Student: The target is a 3-hydroxyacyl-ACP dehydratase from Flavobacteriales: MKNSRSFYQSRGITKTESGIEAELLFDAGHDLYRGHFPNNPITPGVCLIQSLNDLIEGEYQGKQIAEIRKCKFTAIHNPNEVPVVTAKLKVVELEYGIRVSGDVSDSNQTFLKYQATFK

The starting nanobody, numbered sequentially along its chain, is: QVQLVESGGGLVQAGGSLRLSCAASGRLFGLATMGWFRQAPGKERESVAAIISVVRSTHYADSVKGRFTISRDNSKNTVYLQMNSLKPEDTAVYYCAAGLGLNWDDEGEYQYWGQGTQVTVSS

This is the structural model for those sequences.
């Protein structure tokens, strides 16, 4: 698996008529966690958001993130405790792009609620 | 392991322009929130402008809106601050900063800082 981010990998990407579902595997050993935070690894919000932007842009060729309409972090993501999360994204086509909504979660809790527009 | 190096400061007359550059190193440049801060003698450091990459937004302090423009060139790992219509009150040391937060004007959300570059605006 390859991406320029190196802090996560995606797998099991399923694209349906209504959207995308994928697992996101976060690397707790990644250097970013040493600074965020010492002895208390917390996935930065920008990293969670970017993993979803990457997923959409990878599956909808020619679309690029245009606007984040909602970004609500509802639980702290510790990659040691929860190394794998599920992204569940509904995608609606618009005249000028796509609208995406959904969450990042595991079986116990939601970490991020997300709404964005891509064009 | 991010290094930030500012350049482009100097002396300019009121009404003039300067462009500050911030060359960044490190693999997280395109992900980081990049900000400009400034500190005038005897004053607290204050936010000036920022780019939040993951949401493609730019932000400005009210005192510089319409006069300053922040931009980035990912191919050169560089962030710019174009400063137009400069006033004597813009005189300060300007710092480039980078972080992984989303609160653009909170200096505590920036983990990496440059050395600063002096901007002096004469009347």
């Amino acid at each position: 698996m390859k991406n320029s981010r190196s802090f996560y990998q995606s797998r099991g990407i399923t694209k349906t008529e209504s959207g995308i579902e994928a697992e996101l595997l976060f690397d707790a050993g990644h250097d970013l966690y040493r600074g965020h935070f010492p002895n208390n690894p917390i996935t930065p919000g920008v990293c969670l958001i970017q993993s979803l932007n990457d997923l959409i842009e990878g599956e909808y060729q020619g679309k690029q993130i245009a606007e984040i309409r909602k970004c609500k972090f509802t639980a702290i993501h510790n990659p040691n405790e929860v190394p794998v999360v599920t992204a569940k994204l509904k995608v609606v086509e618009l005249e000028y792009g796509i609208r995406v909504s959904g969450d990042v979660s595991d079986s116990n809790q939601t970490f991020l609620k997300y709404q964005a527009t891509f064009k | 392991q991010v290094q930030l190096v500012e350049s482009g400061g100097g002396l300019v007359q009121a009404g003039g322009s300067l462009r500050l550059s911030c060359a960044a190193s490190g693999r997280l440049f395109g992900l980081a929130t990049m900000g400009w801060f400034r500190q005038a003698p005897g004053k607290e450091r204050e936010s000036v402008a920022a780019i939040i990459s993951v949401v493609r937004s730019t932000h400005y302090a009210d005192s510089v809106k319409g006069r300053f423009t922040i931009s980035r060139d990912n191919s050169k790992n560089t962030v710019y601050l174009q400063m137009n219509s400069l006033k004597p009150e813009d005189t300060a040391v300007y710092y480039c900063a980078a972080g992984l937060g989303l609160n653009w004007d909170d200096e505590g959300e920036y983990q990496y800082w440059g050395q600063g570059t002096q901007v002096t605006v004469s009347s």

Where do they meet?

Tutor: The site includes the target's helical residues V46, I49, Q50 and N53, strand residues I65 and I68, and loop residues F7 and P44. All three of the nanobody's CDR loops reach it. The structures here are computed, so read every effect on binding as a prediction, not a measurement.

Student: Does the nanobody edit L102A leave binding unchanged?

Tutor: No, predicted binding falls sharply. L102, in CDR3, rests against the target's V46, whereas the alanine mutant cannot be placed reliably on the target. Alanine probably leaves too little hydrophobic surface to anchor the loop.

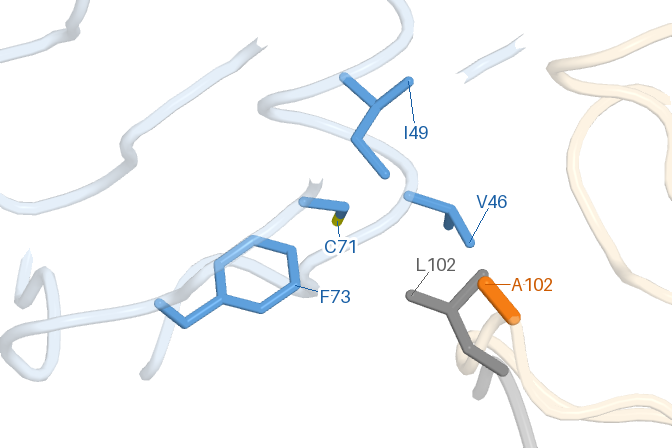
L102A beside target V46, I49, C71 and F73, with the old side chain gray, the new one orange and target residues blue. Here and below, any dashes link polar atoms that lie close in one sampled model; some don't hold up in repeat predictions, and the text doesn't count them.

Student: Judge the mutant with V54W and L102V: does binding drop?

Tutor: Yes, it drops steeply in the prediction, and no dependable pose emerges. V54, in CDR2, normally nestles against the target's V46, I49 and Q50, its backbone hydrogen-bonded to N53. Tryptophan may crowd that spot and valine may underfill position 102, but their effects cannot be separated.

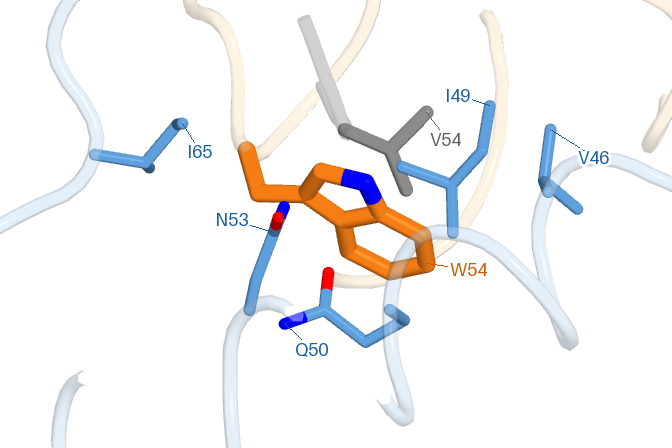
V54W, laid onto the earlier design's pose, near target V46, I49, Q50 and N53.

Student: Would L100G be considered an affinity-maturing change?

Tutor: No, predicted affinity stays about flat, so we keep the starting design. This CDR3 leucine leans on the target's P44 and V46. Glycine gives up that packing but forms backbone-to-backbone hydrogen bonds with G45 and V46, which may offset the loss.

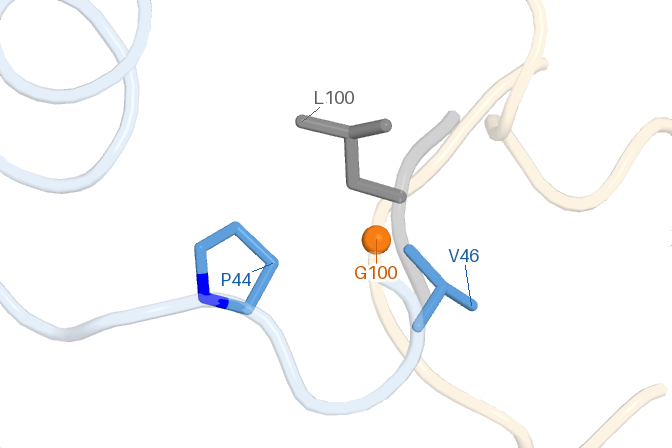
L100G beside target P44 and V46.

Student: With R56F and L102V, is binding tightened or loosened?

Tutor: Greatly loosened, by the look of the model. R56 in CDR2 starts against the target's I65, and L102 against V46, but the mutant has no convincing pose. Both failures containing L102V make it a suspect, though it never appears alone.

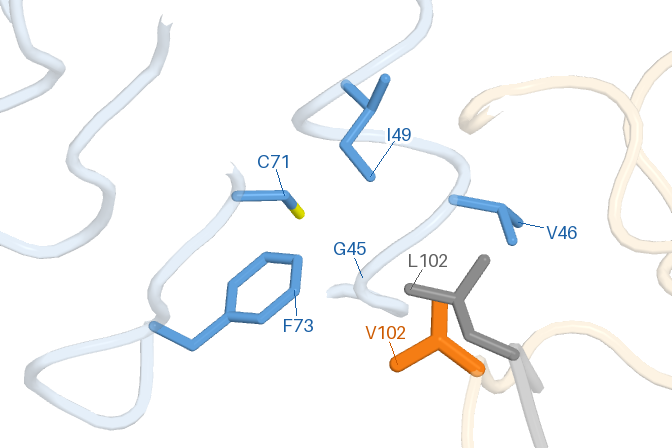
L102V near target V46, I49, C71 and F73.

Student: Does V54L leave binding unchanged?

Tutor: No, computed binding goes down. Leucine touches the target's V46, I49 and Q50, just as valine does, and keeps the backbone hydrogen bond to N53. The contacts don't explain the decline; perhaps the longer side chain fits less comfortably.

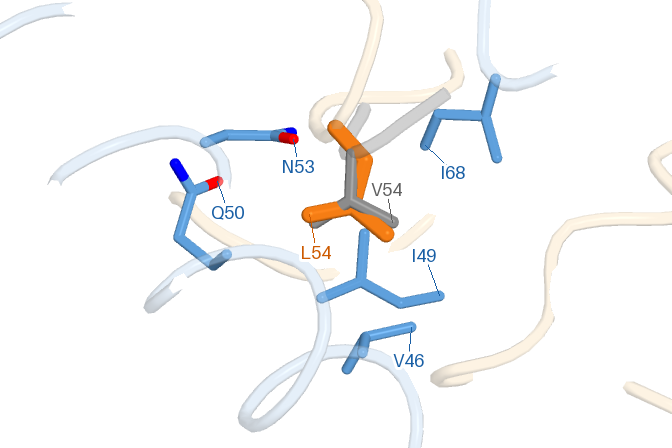
V54L among target V46, I49, Q50 and N53.

Student: Judge the L102I mutant: does binding drop?

Tutor: No, it is predicted to climb, making this the best design so far. Isoleucine trades leucine's contact with the target's V46 for I49 and C71, while the binder's L100 gains a backbone hydrogen bond to V46. The two side chains are equal in size, so branching nearer the backbone seems to suit this hydrophobic patch.

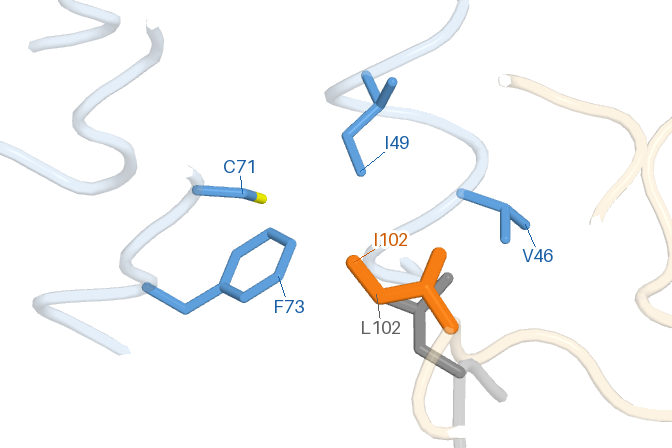
L102I beside target V46, I49, C71 and F73.

Student: Building on that, would V55Y mature affinity?

Tutor: No, it severely erodes predicted affinity. Valine and tyrosine at this CDR2 position both contact the target's I68, but the binder's L100 loses its backbone bond to V46. The bulky ring may nudge the nanobody out of register.

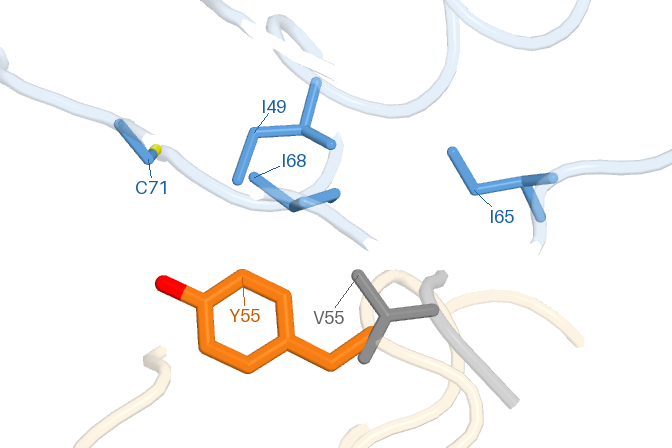
V55Y near target I49, I65, I68 and C71.

Student: With L31M, is binding tightened or loosened?

Tutor: Loosened, according to the model. In the best design so far, L31 of CDR1 sits against the target's F7, C47 and Q50. Methionine loses C47, and the binder's R56 loses a salt bridge to the target's E57. A flexible, unbranched chain may fill this hollow less well.

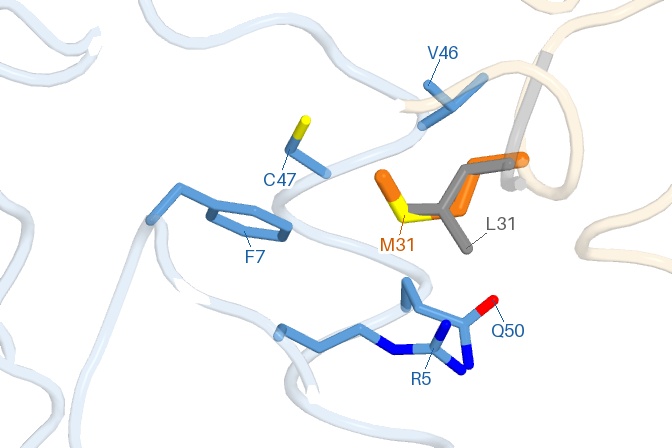
L31M among target F7, C47 and Q50.

Student: Does L100M leave binding unchanged?

Tutor: No, predicted binding goes up, and M100 joins I102 in the best design so far. Methionine gives up leucine's contact with the target's H36, keeps P44 and V46, and extends the backbone bonding from V46 to G45. The binder's R27 now meets the target's D31, and I102 reaches I68, although R56 parts from E57 and I65. Better seating of the CDR3 backbone may outweigh those losses.

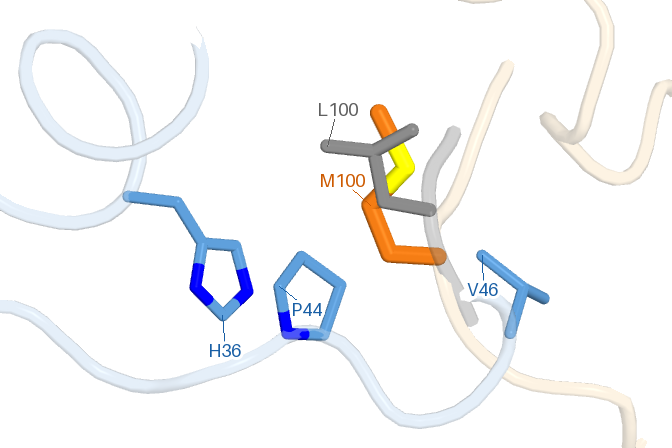
L100M beside target H36, P44 and V46.

Student: Judge the mutant with V54A and Y112E: does binding drop?

Tutor: Yes, the predicted drop is large. A54 retains the target's V46 and N53 but loses I49. In CDR3, Y112 only grazes the target's G35, and glutamate there finds no lasting partner. The binder's I102 also shifts from I68 to F73, while R56 regains I65. Lost hydrophobic packing is a plausible cause, but either edit could be responsible.

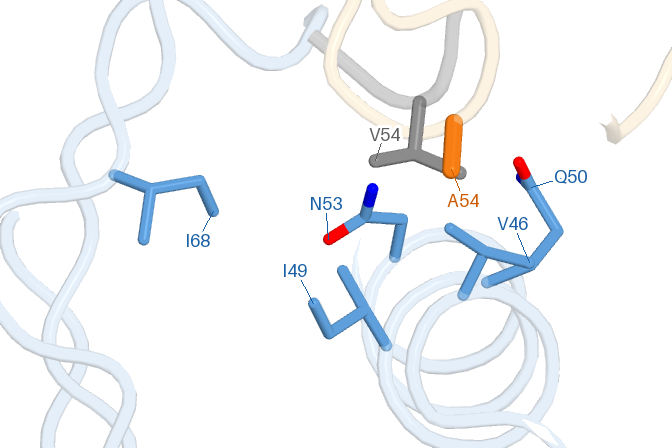
V54A near target V46, I49, Q50 and N53.

Student: Would L31R with I102R count as affinity maturation?

Tutor: No, computed affinity collapses, leaving no trustworthy pose. L31 otherwise lies against the target's F7, C47 and Q50, and I102 against I49, I68 and C71. Burying charge in such largely nonpolar surroundings is usually costly, though we cannot apportion the damage.

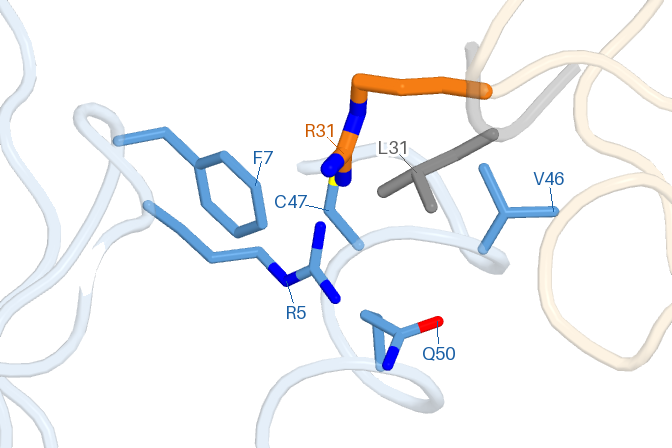
L31R, laid onto the earlier design's pose, near target F7, C47 and Q50.

Student: With V55F and I102L, is binding tightened or loosened?

Tutor: Much loosened, the prediction suggests. F55 still touches the target's I68, but L102 swaps I49, I68 and C71 for V46 and F73. The binder's R56 regains I65, while M100 loses its backbone bond to V46. This echoes both the tyrosine mutant and the earlier preference for isoleucine, so both edits may contribute.

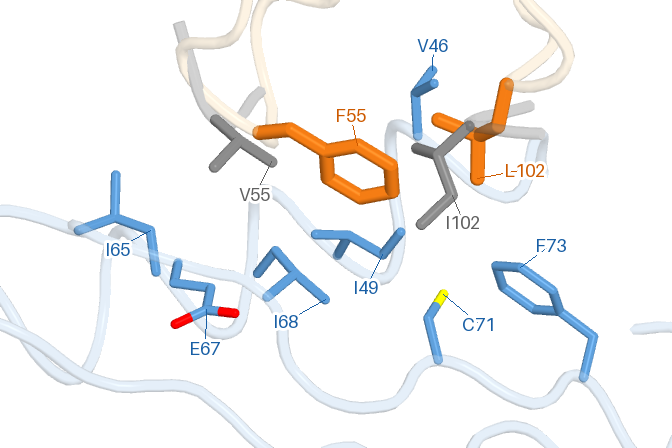
I102L and V55F near target V46, I49, I68, C71 and F73.

Student: Do M100G and E109D together leave binding unchanged?

Tutor: No, modelled binding goes up, and both carry into the best design so far. Glycine sheds methionine's packing on the target's P44 and V46 but preserves the backbone bonds to G45 and V46. Neither glutamate nor aspartate at CDR3 position 109 makes steady contact. Elsewhere, the binder's R56 recovers its salt bridge to E57, Q111 meets F37, and Y112 meets H36. The loop may settle differently, but glycine alone was neutral in the starting design, and neither edit can claim the gain.

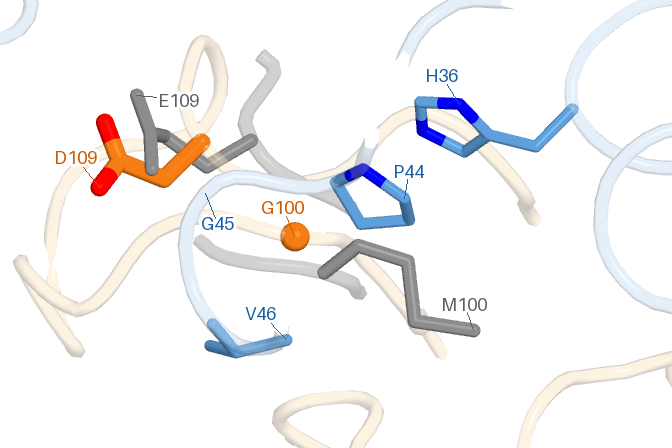
M100G and E109D, with target H36, P44, G45 and V46.

Student: Judge the L31I mutant: does binding drop?

Tutor: Yes, it is predicted to drop, although isoleucine keeps leucine's contacts with the target's F7, C47 and Q50. The binder's L28 gains F7 and L32, and Q111 gains H36, but R27 loses D31, R56 loses E57, and I102 loses I68. Different branching may disturb the wider fit.

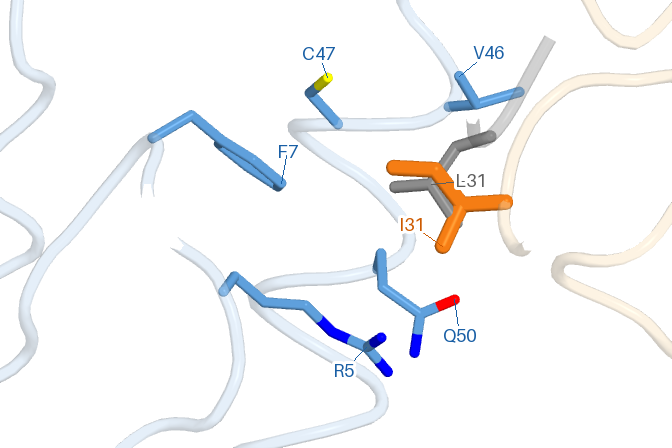
L31I among target F7, C47 and Q50.

Student: Would R56L be an affinity-maturing change?

Tutor: No, predicted affinity erodes badly. Arginine pairs with the target's E57, whereas leucine makes no persistent contact, and the binder's I102 slips off I68. Arginine's reach and charge probably both help. Still, the improved L100M mutant lacks that salt bridge, so it may not be the whole explanation.

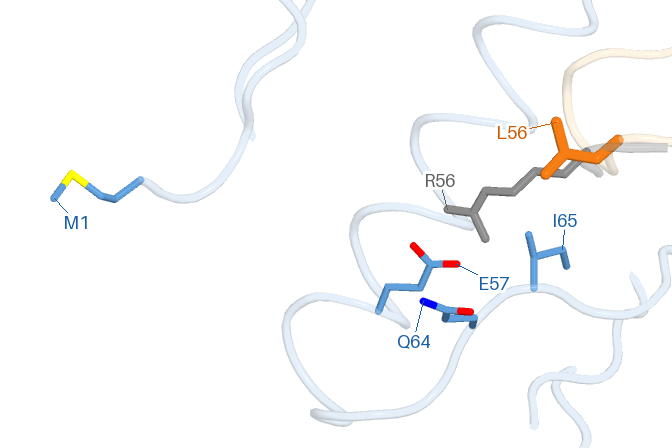
R56L near target E57, Q64 and I65.

Student: Which design comes out best overall?

Tutor: The one carrying L100G, L102I and E109D relative to the start. It is predicted to bind far better, with a confidently modelled interface: QVQLVESGGGLVQAGGSLRLSCAASGRLFGLATMGWFRQAPGKERESVAAIISVVRSTHYADSVKGRFTISRDNSKNTVYLQMNSLKPEDTAVYYCAAGGGINWDDEGDYQYWGQGTQVTVSS

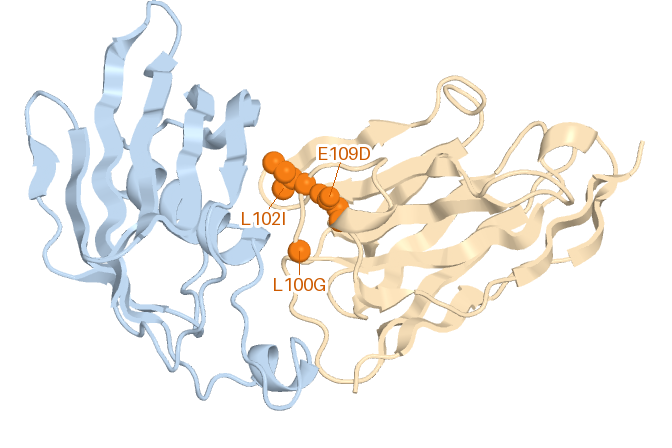
The final complex, with the target pale blue, the binder pale orange and side chains that differ from the start as orange spheres.

Student: What does this target want from a binder?

Tutor: The predictions favor closely fitted aliphatic side chains: isoleucine at binder position 102 against the target's I49, I68 and C71; leucine at 31 against F7, C47 and Q50; and valines at 54 and 55 against V46, I49 and I68. At 100, backbone bonding to the target's G45 and V46 seems more important than bulk, with glycine, alongside D109, faring best. Arginine is favored at 56, facing the target's E57. The binder's R27, F29, Q111 and Y112 add contacts whose individual value remains untested.

The predictions argue against alanine at 102, aromatic rings at 55 and leucine at 56, and, less directly, against burying charge at 31 or 102. Even conservative swaps at 31 and 54 lower predicted binding, so shape appears to matter as well as hydrophobicity.